The starting design is an antibody Fv directed at a HicA family toxin from a type II toxin-antitoxin system of Actinomycetes. It sits against a largely helical face of the toxin and the loop near its N-terminus.

Target sequence: MVKPMRYKDLTKLLRDAGFTSRQGKGDHEVWSLGRYHVSITQTRDISPGLVRKALKMIDESQTKTPQAEAPQADDQTPEQEGNE

Starting design: VH: QVQLVQSGAEVKKPGSSVKVSCKASGYDEEFYATSWVRQAPGQGLEYLGIIIENYEITNYNEKFKGRVTITADKSTSTAYMELSSLRSEDTAVYYCARRNLSTDSNDDGFNVWGQGTMVTVSS VL: DVVMTQSPLSLPVTLGQPASISCRSSQSLIQSLGSSRLYWFQQRPGQSPRRLIYKASNRDSGVPDRFSGSGSGTDFTLKISRVEAEDVGVYYCMQRSFMSGTFGQGTKLEIK

Here is the predicted structure of the unmutated complex.
């Protein structure tokens, strides 16, 4: 039950959780904290699917022991950059 | 400045549900959030979950997932916590506490708490 | 999961003397900006919890300066320089994770 979220609100949550950003392909930027990362479109409103992915990534980074993991393990979306 | 006022005490039978309300005297339309915490008699504090009210985004303590539902009514600045399939061990004082995730401050909440709602589950 | 462990669980103190409460986290609480996501609460008998310290060492507005928090990473301390009668209650540390939190067991402070 996730609604669209403004880019500024989602990126504030990422920043507060300790993620930092860099420019990715096209209009995407990559937010990272250690091995955890998610690509965010630089649009005013972030789609519910991408919001869910970002919140899940934040949650995992705050509650789980870091593990080596492929960035594309659970979906085929091109939003995530390969080797960073 | 913000105050949280909770609904009154409740006595419930095992197997029933309870819904506790938490009304804010002020609100932040952008990124207002409410957390729920409980305390069984003589015990410590236990986190239940949170709602980010503008987006209806919730996260629950895994221990209570499936039995707890947190909702909000933005028009009345009120959050709700509903606990179903009540057992005697759910007897506790239930608190709401404010989070504001859109502030410029390093400080992200738990500075305002409701007065608590005693829920007693007995046969 | 993050486990928060407080010591001692019971703390009898002579009025006017210092008190010290330890809190240990099972993992580092340092955020990317260098602060620690560790909070201290006081719960007086019959009352709601009251925040005392946020982000390990920042005293909340209206909290007496005899309360101080210190520590970083995994080991944290709440100190009361001179205990007063109104300080009786239970003290909790809490770590804040994203959209959640974990409390320590609590430390019951009593005047002996």
């Amino acid at each position: 039950m996730v609604k669209p979220m403004r880019y500024k609100d989602l990126t504030k949550l990422l920043r507060d959780a300790g993620f930092t950003s860099r420019q990715g392909k096209g209009d995407h930027e990559v937010w990272s904290l250690g091995r955890y990362h998610v690509s965010i479109t630089q649009t005013r409103d972030i789609s519910p699917g991408l919001v869910r992915k970002a919140l899940k990534m934040i949650d995992e980074s705050q509650t789980k022991t870091p593990q080596a993991e492929a960035p594309q393990a659970d979906d085929q979306t091109p939003e995530q950059e390969g080797n960073e | 400045q913000v105050q949280l006022v909770q609904s009154g005490a409740e006595v419930k039978k095992p197997g029933s549900s309870v819904k506790v309300s938490c009304k804010a005297s002020g609100y932040d339309e952008e990124f207002y959030a409410t957390s729920w915490v409980r305390q069984a008699p003589g015990q410590g504090l236990e986190y239940l979950g949170i709602i980010i009210e503008n987006y209806e985004i919730t996260n629950y303590n895994e221990k209570f997932k499936g039995r707890v539902t947190i909702t909000a009514d933005k028009s009345t600045s009120t959050a709700y916590m509903e606990l179903s399939s009540l057992r005697s061990e759910d007897t506790a004082v239930y608190y709401c506490a404010r989070r504001n995730l859109s502030t410029d401050s390093n400080d992200d909440g738990f500075n305002v708490w409701g007065q608590g709602t005693m829920v007693t589950v007995s046969s | 999961d993050v486990v928060m462990t407080q010591s001692p669980l019971s703390l009898p103190v002579t009025l006017g003397q210092p008190a010290s409460i330890s809190c240990r986290s099972s993992q580092s609480l340092i955020q990317s900006l260098g602060s620690s996501r560790l909070y201290w609460f006081q719960q007086r008998p019959g009352q709601s919890p009251r925040r005392l310290i946020y982000k390990a060492s920042n005293r909340d507005s209206g909290v007496p300066d005899r309360f101080s928090g210190s520590g970083s990473g995994t080991d944290f301390t709440l100190k009361i320089s001179r205990v007063e009668a109104e300080d009786v209650g239970v003290y909790y540390c809490m770590q804040r994770s994203f959209m959640s939190g974990t409390f320590g067991q609590g430390t019951k402070l009593e005047i002996k």

Numbering is sequential along each chain rather than by an antibody scheme. H: and L: mark the binder's heavy and light chains, and unprefixed residues belong to the target.

H:Tyr55 lies against Pro4 and Met5 and hydrogen-bonds to Asp9, while H:Phe31 covers Met5, Asp9 and Leu13. H:Ile57 meets Leu55, and H:Glu30 forms a salt bridge with Arg6. L:Phe98 rests on Leu13, Leu55, Ile58, Asp59 and Gln62.

All structures and binding effects here are computed, not measured, and may be mistaken. Each mutant is compared with the parent sequence, meaning the best design up to that point.

## H:Y55A with L:F98N

This mutant replaces two rings: H:Tyr55, which contacts Pro4, Met5 and Asp9, and L:Phe98, on the patch around Leu13 and Ile58. What happens to predicted binding is that it drops sharply. No reliable pose emerges. Lost aromatic packing is a plausible cause, but this mutant cannot divide the blame between the substitutions.

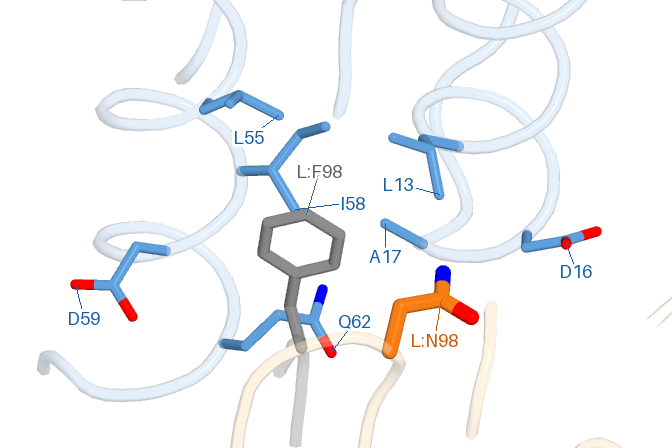
L:F98N laid onto the parent's pose near Leu13, Ile58 and Gln62, with the old side chain gray, the new one orange and target residues blue. Each close-up shows one of several predicted models, with close polar atoms joined by dashes; the text counts only contacts that most of the models share.

## H:E30A

H:Glu30 pairs with Arg6. Once H:E30A is introduced, the modelled binder is neither tighter nor weaker. Alanine makes no lasting contact, so the salt bridge probably adds little, as is common for ion pairs exposed to water. The parent sequence stays.

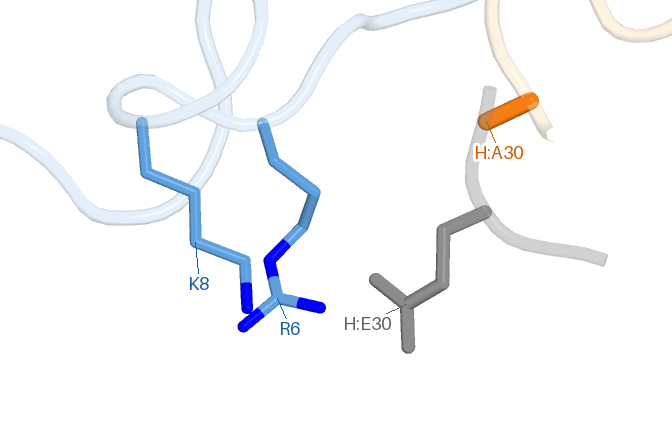
H:E30A beside Arg6 and Lys8.

## H:E56D with L:S97G

H:Glu56 only grazes Met1 and Lys3, and L:Ser97 brushes Gln62 and Thr63. As for shortening both, the mutant is predicted to bind much like the parent sequence, and neither substitution is kept. The aspartate has no stable partner, and the glycine still skims Gln62. Such faint contacts presumably leave little to lose.

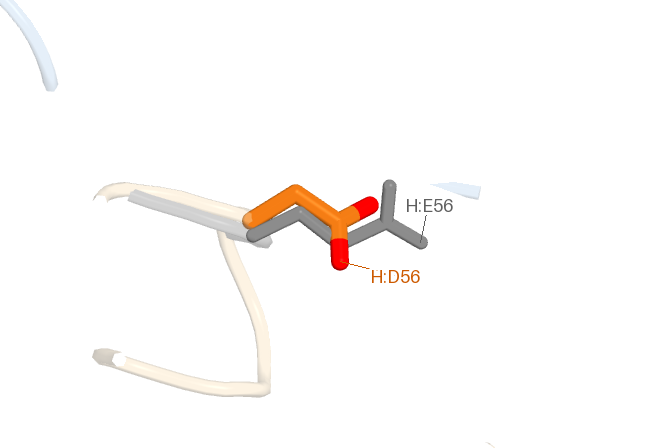
H:E56D, with the old binder laid onto the new pose and no target residue close enough to draw.

## L:F98W

L:Phe98 contacts Leu13, Leu55, Ile58, Asp59 and Gln62. After L:F98W, the binder shows a predicted gain in affinity and becomes the parent sequence.

Tryptophan picks up Ala17 and lets go of Asp59. The pose shifts, and L:Arg37 now lies against Asp16, forming a salt bridge and a hydrogen bond to its backbone. The benefit may owe as much to this repositioning as to the larger ring.

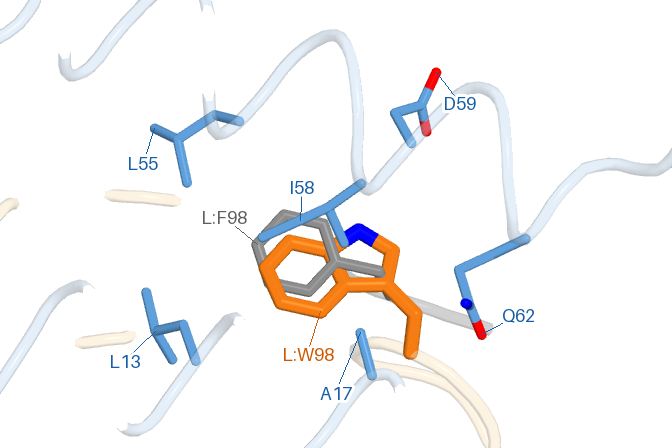
L:F98W among Leu13, Ala17, Leu55, Ile58 and Gln62.

## H:Y55D

H:Tyr55 now rests on Met5 and Asp9 and hydrogen-bonds to the latter. With H:Y55D, computed binding goes down steeply, and the complex has no trustworthy pose. Aspartate removes the ring and would put a negative charge near Asp9, and either could hurt.

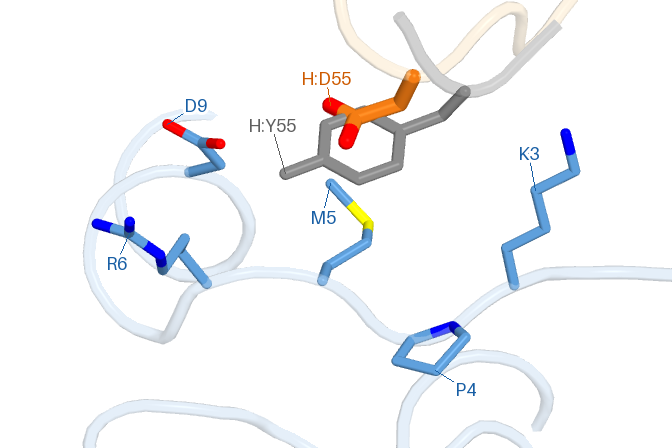
H:Y55D near Pro4, Met5, Arg6 and Asp9.

## H:I52V

H:Ile52 leans on Leu13. Once H:I52V trims away a methyl group, the binder is expected to be about as tight as before. Valine no longer keeps contact with the target, which suggests that this touch on Leu13 is dispensable. Isoleucine stays.

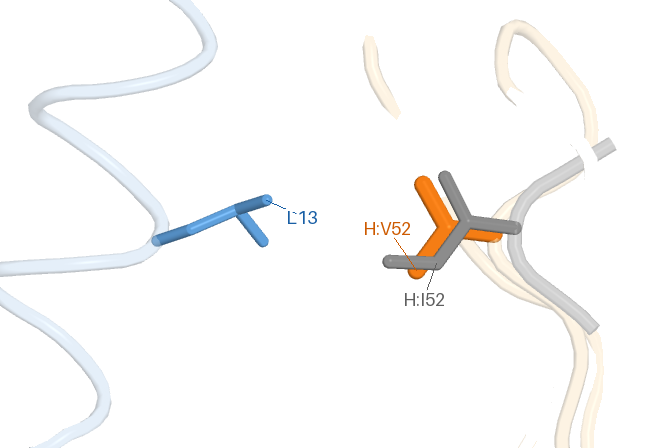
H:I52V beside Leu13.

## H:Y55L

Here leucine replaces the tyrosine that contacts Met5 and hydrogen-bonds to Asp9. This mutant is predicted to bind far more loosely, with no dependable pose. Since an uncharged residue fares as poorly as aspartate, repulsion cannot be the whole explanation. The site likely needs tyrosine's ring, its hydroxyl or both.

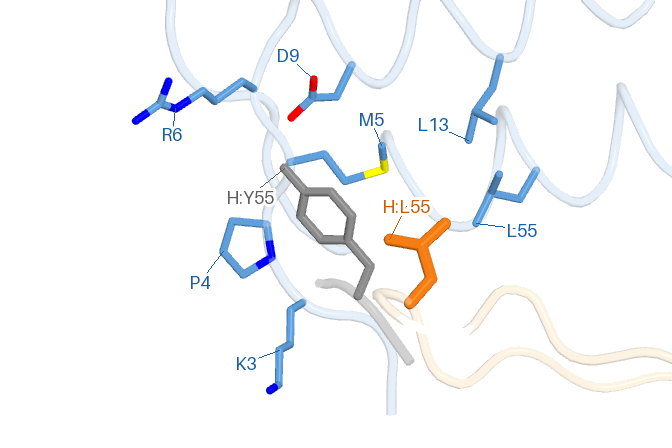
H:Y55L near Met5, Arg6, Asp9 and Leu13.

## H:S102L with H:T103I

In CDR-H3, H:Ser102 just reaches Lys12, and H:Thr103 sits against it. After both substitutions, predicted affinity is roughly level with the parent sequence, which is retained.

In a shifted pose, H:Leu102 contacts Lys12 and Asp16, while H:Ile103 meets Ala17 and Gln62. New backbone hydrogen bonds involve Asp16 and Ala17. However, H:Arg99 loses its salt bridge to Asp16, H:Ile52 and H:Tyr55 lose some packing, and H:Glu30 approaches the like-charged Asp9. The gains and losses appear to cancel.

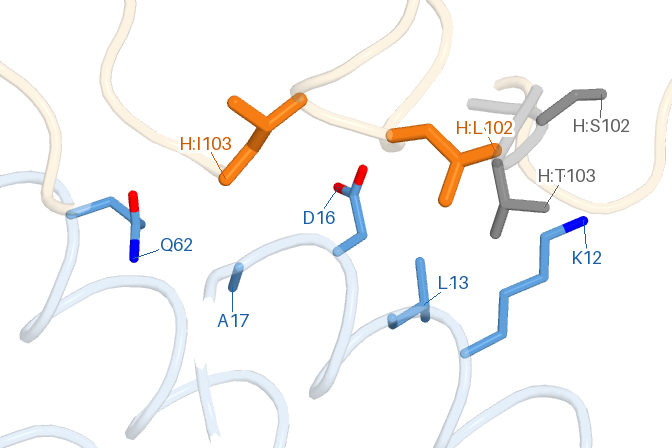
H:S102L and H:T103I near Lys12, Asp16, Ala17 and Gln62, with the old binder laid onto the new pose.

## H:L101F

H:Leu101, also in CDR-H3, makes only glancing contact with Lys12 and Leu13. What happens with H:L101F is that predicted binding goes up, so it is carried forward. The pose adjusts, and the ring settles against Leu13 and Asp16. Its broader surface probably fills space that leucine leaves open along the helix.

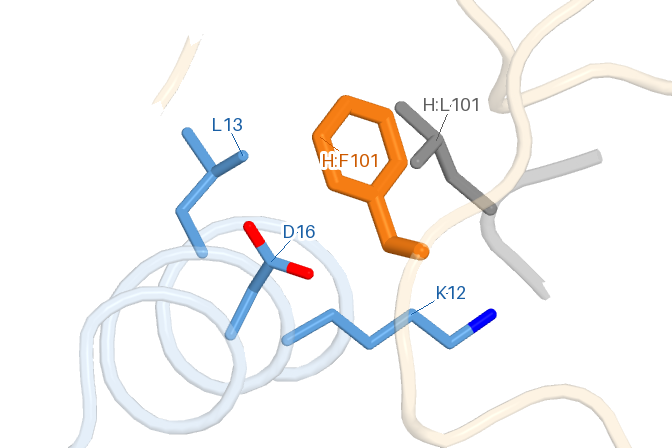
H:L101F near Lys12, Leu13 and Asp16, with the old binder laid onto the new pose.

## H:F101V

H:Phe101 spans Leu13 and Asp16. Once H:F101V is introduced, the modelled binder becomes weaker. Valine reaches only Leu13. In the altered pose H:Thr103 meets Asp16 and H:Asp104 pairs with Arg15, apparently without making up the difference. Phenylalanine outranks both aliphatic residues, which points to a need for reach or a flat face.

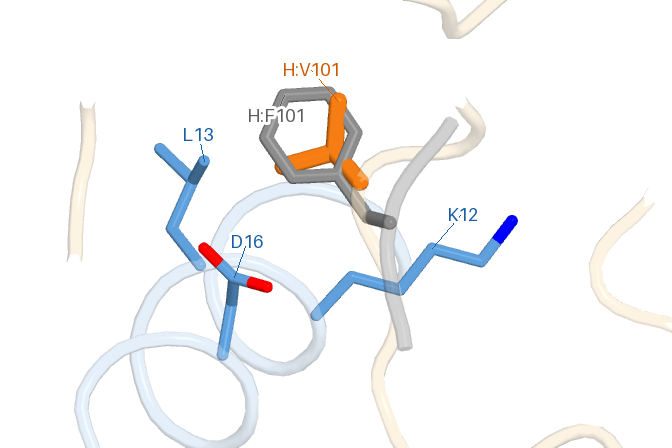
H:F101V beside Lys12, Leu13 and Asp16.

## H:I57E

H:Ile57 at this point lightly brushes Met5, Leu13 and Leu55. As for H:I57E, it is predicted to make the binder hold the target more loosely. The pose moves, and glutamate lies against Leu55. The likely cost is placing a carboxylate on a nonpolar patch that offers it no partner.

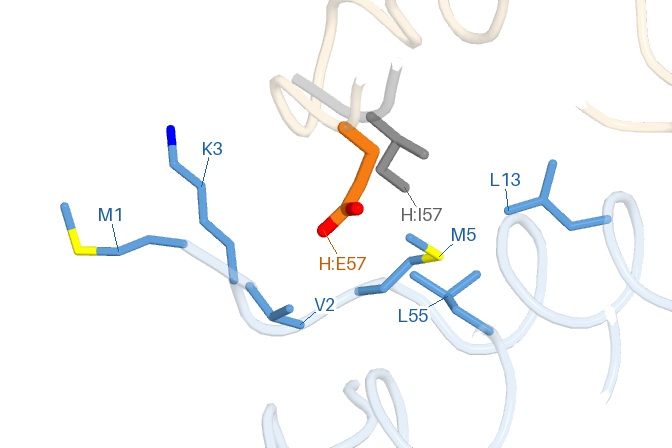
H:I57E near Met5, Leu13 and Leu55.

## L:K55N with L:W98S

L:Lys55, in CDR-L2, has no persistent target contact, while L:Trp98 now touches Ala17, Ile58 and Gln62. After these substitutions, the binder shows a computed gain in affinity, and both enter the parent sequence.

L:Asn55 likewise makes no lasting contact. In a shifted pose, L:Ser98 keeps Ala17 and Gln62 and adds a backbone hydrogen bond to Gln62, against which L:Ser97 now also rests. A small side chain may let CDR-L3 sit more snugly, but neither substitution is tested alone, so the credit cannot be assigned.

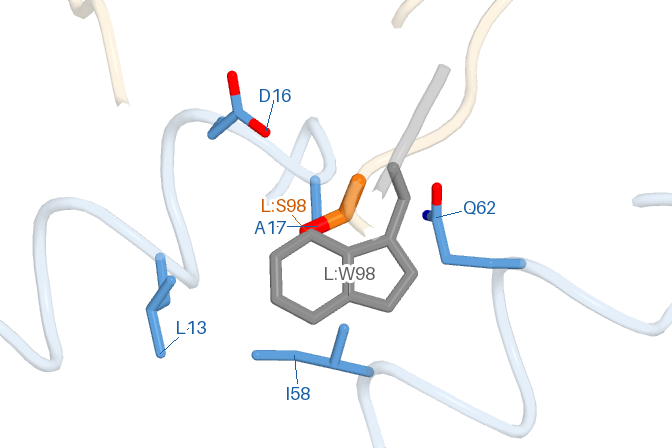
L:W98S near Ala17, Ile58 and Gln62.

## H:Y55D on the current parent

H:Tyr55 now hydrogen-bonds to the Arg6 backbone, in addition to its contacts with Met5 and Asp9. With H:Y55D, predicted binding falls a long way, and no convincing pose is found. The changes at the other loops do not seem to have eased the dependence on this tyrosine.

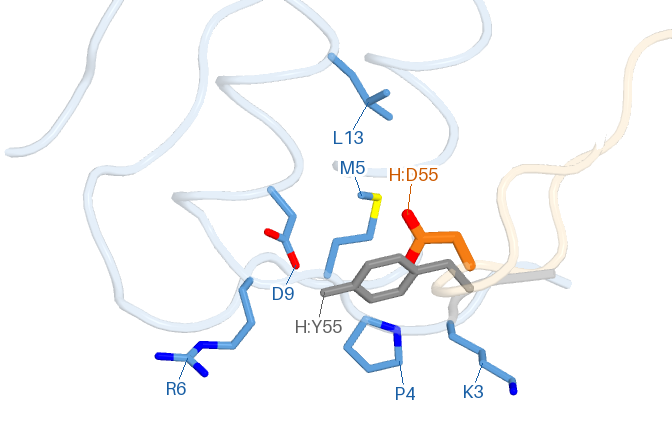
H:Y55D laid onto the parent's pose near Met5, Arg6 and Asp9.

## L:S98I

L:Ser98 touches Ala17 and Gln62, with a backbone hydrogen bond to the latter. Once L:S98I is introduced, the binder is predicted to become much weaker.

Isoleucine keeps that bond and reaches Leu13 and Ile58, while L:Ser32 gains a hydrogen bond to the Arg15 backbone. But the shifted pose separates H:Phe31 from Met5, H:Ile52 from Leu13 and H:Arg99 from Asp16. Tryptophan is accommodated here in an earlier parent, so size alone is an unlikely cause. Branching close to the backbone may instead push the heavy chain out of place.

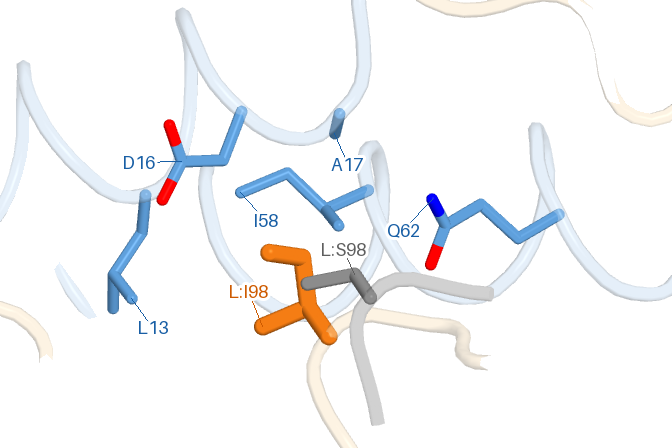
L:S98I among Leu13, Ala17, Ile58 and Gln62.

## H:E56D

H:Glu56 now forms a salt bridge with Lys3. After H:E56D, expected affinity is on a par with the parent sequence, so glutamate stays. Aspartate preserves the bridge, suggesting that either length serves. H:Glu30 loses its pairing with Lys8 at no evident cost.

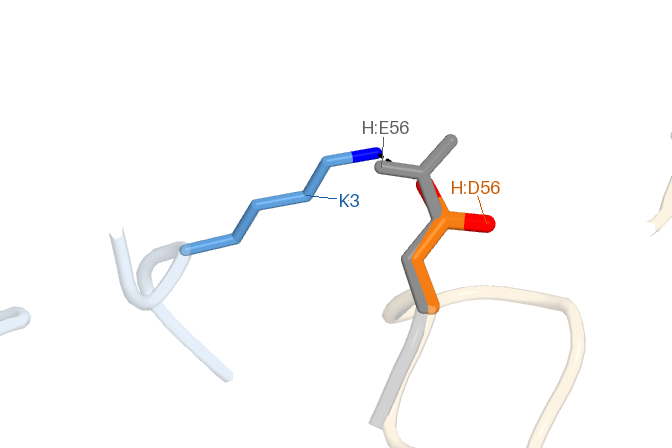
H:E56D beside Lys3.

## What the target wants

The best design of the series carries H:L101F, L:K55N and L:F98S relative to the start. It is predicted to bind far better than the starting design, and its interface is modelled with confidence.

Final design: VH: QVQLVQSGAEVKKPGSSVKVSCKASGYDEEFYATSWVRQAPGQGLEYLGIIIENYEITNYNEKFKGRVTITADKSTSTAYMELSSLRSEDTAVYYCARRNFSTDSNDDGFNVWGQGTMVTVSS VL: DVVMTQSPLSLPVTLGQPASISCRSSQSLIQSLGSSRLYWFQQRPGQSPRRLIYNASNRDSGVPDRFSGSGSGTDFTLKISRVEAEDVGVYYCMQRSSMSGTFGQGTKLEIK

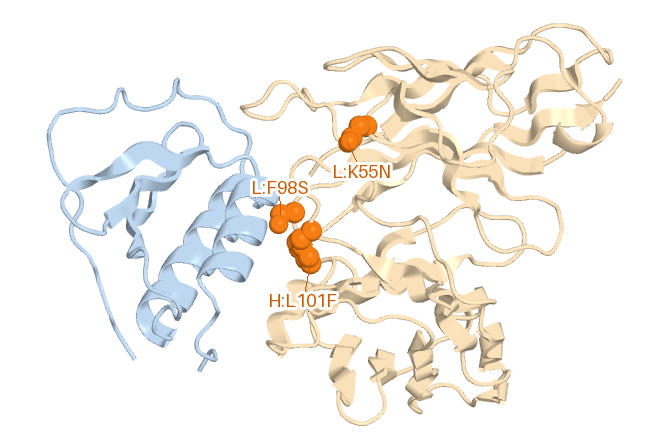
The whole final complex, with the target pale blue, the binder pale orange and side chains that differ from the start as orange spheres.

Above all, the predictions favor H:Tyr55, lying on Met5 and hydrogen-bonding to Asp9 and the Arg6 backbone. They also favor an aromatic H:Phe101 over Leu13 and Asp16, and a nonpolar H:Ile57 against Leu55. H:Phe31 covers Met5, Asp9, Lys12 and Leu13, while H:Arg99, L:Arg37 and L:Arg96 surround Asp16, although no mutant tests these binder residues directly. Near Gln62, the preferred option is the small L:Ser98, assessed together with L:Asn55.

H:Glu30, H:Ile52 and H:Glu56 tolerate the substitutions tried. The predictions argue against replacing H:Tyr55, shrinking H:Phe101, putting an acid in place of H:Ile57, or swapping L:Ser98 for isoleucine, whose extra hydrophobic contact comes with losses across the heavy chain.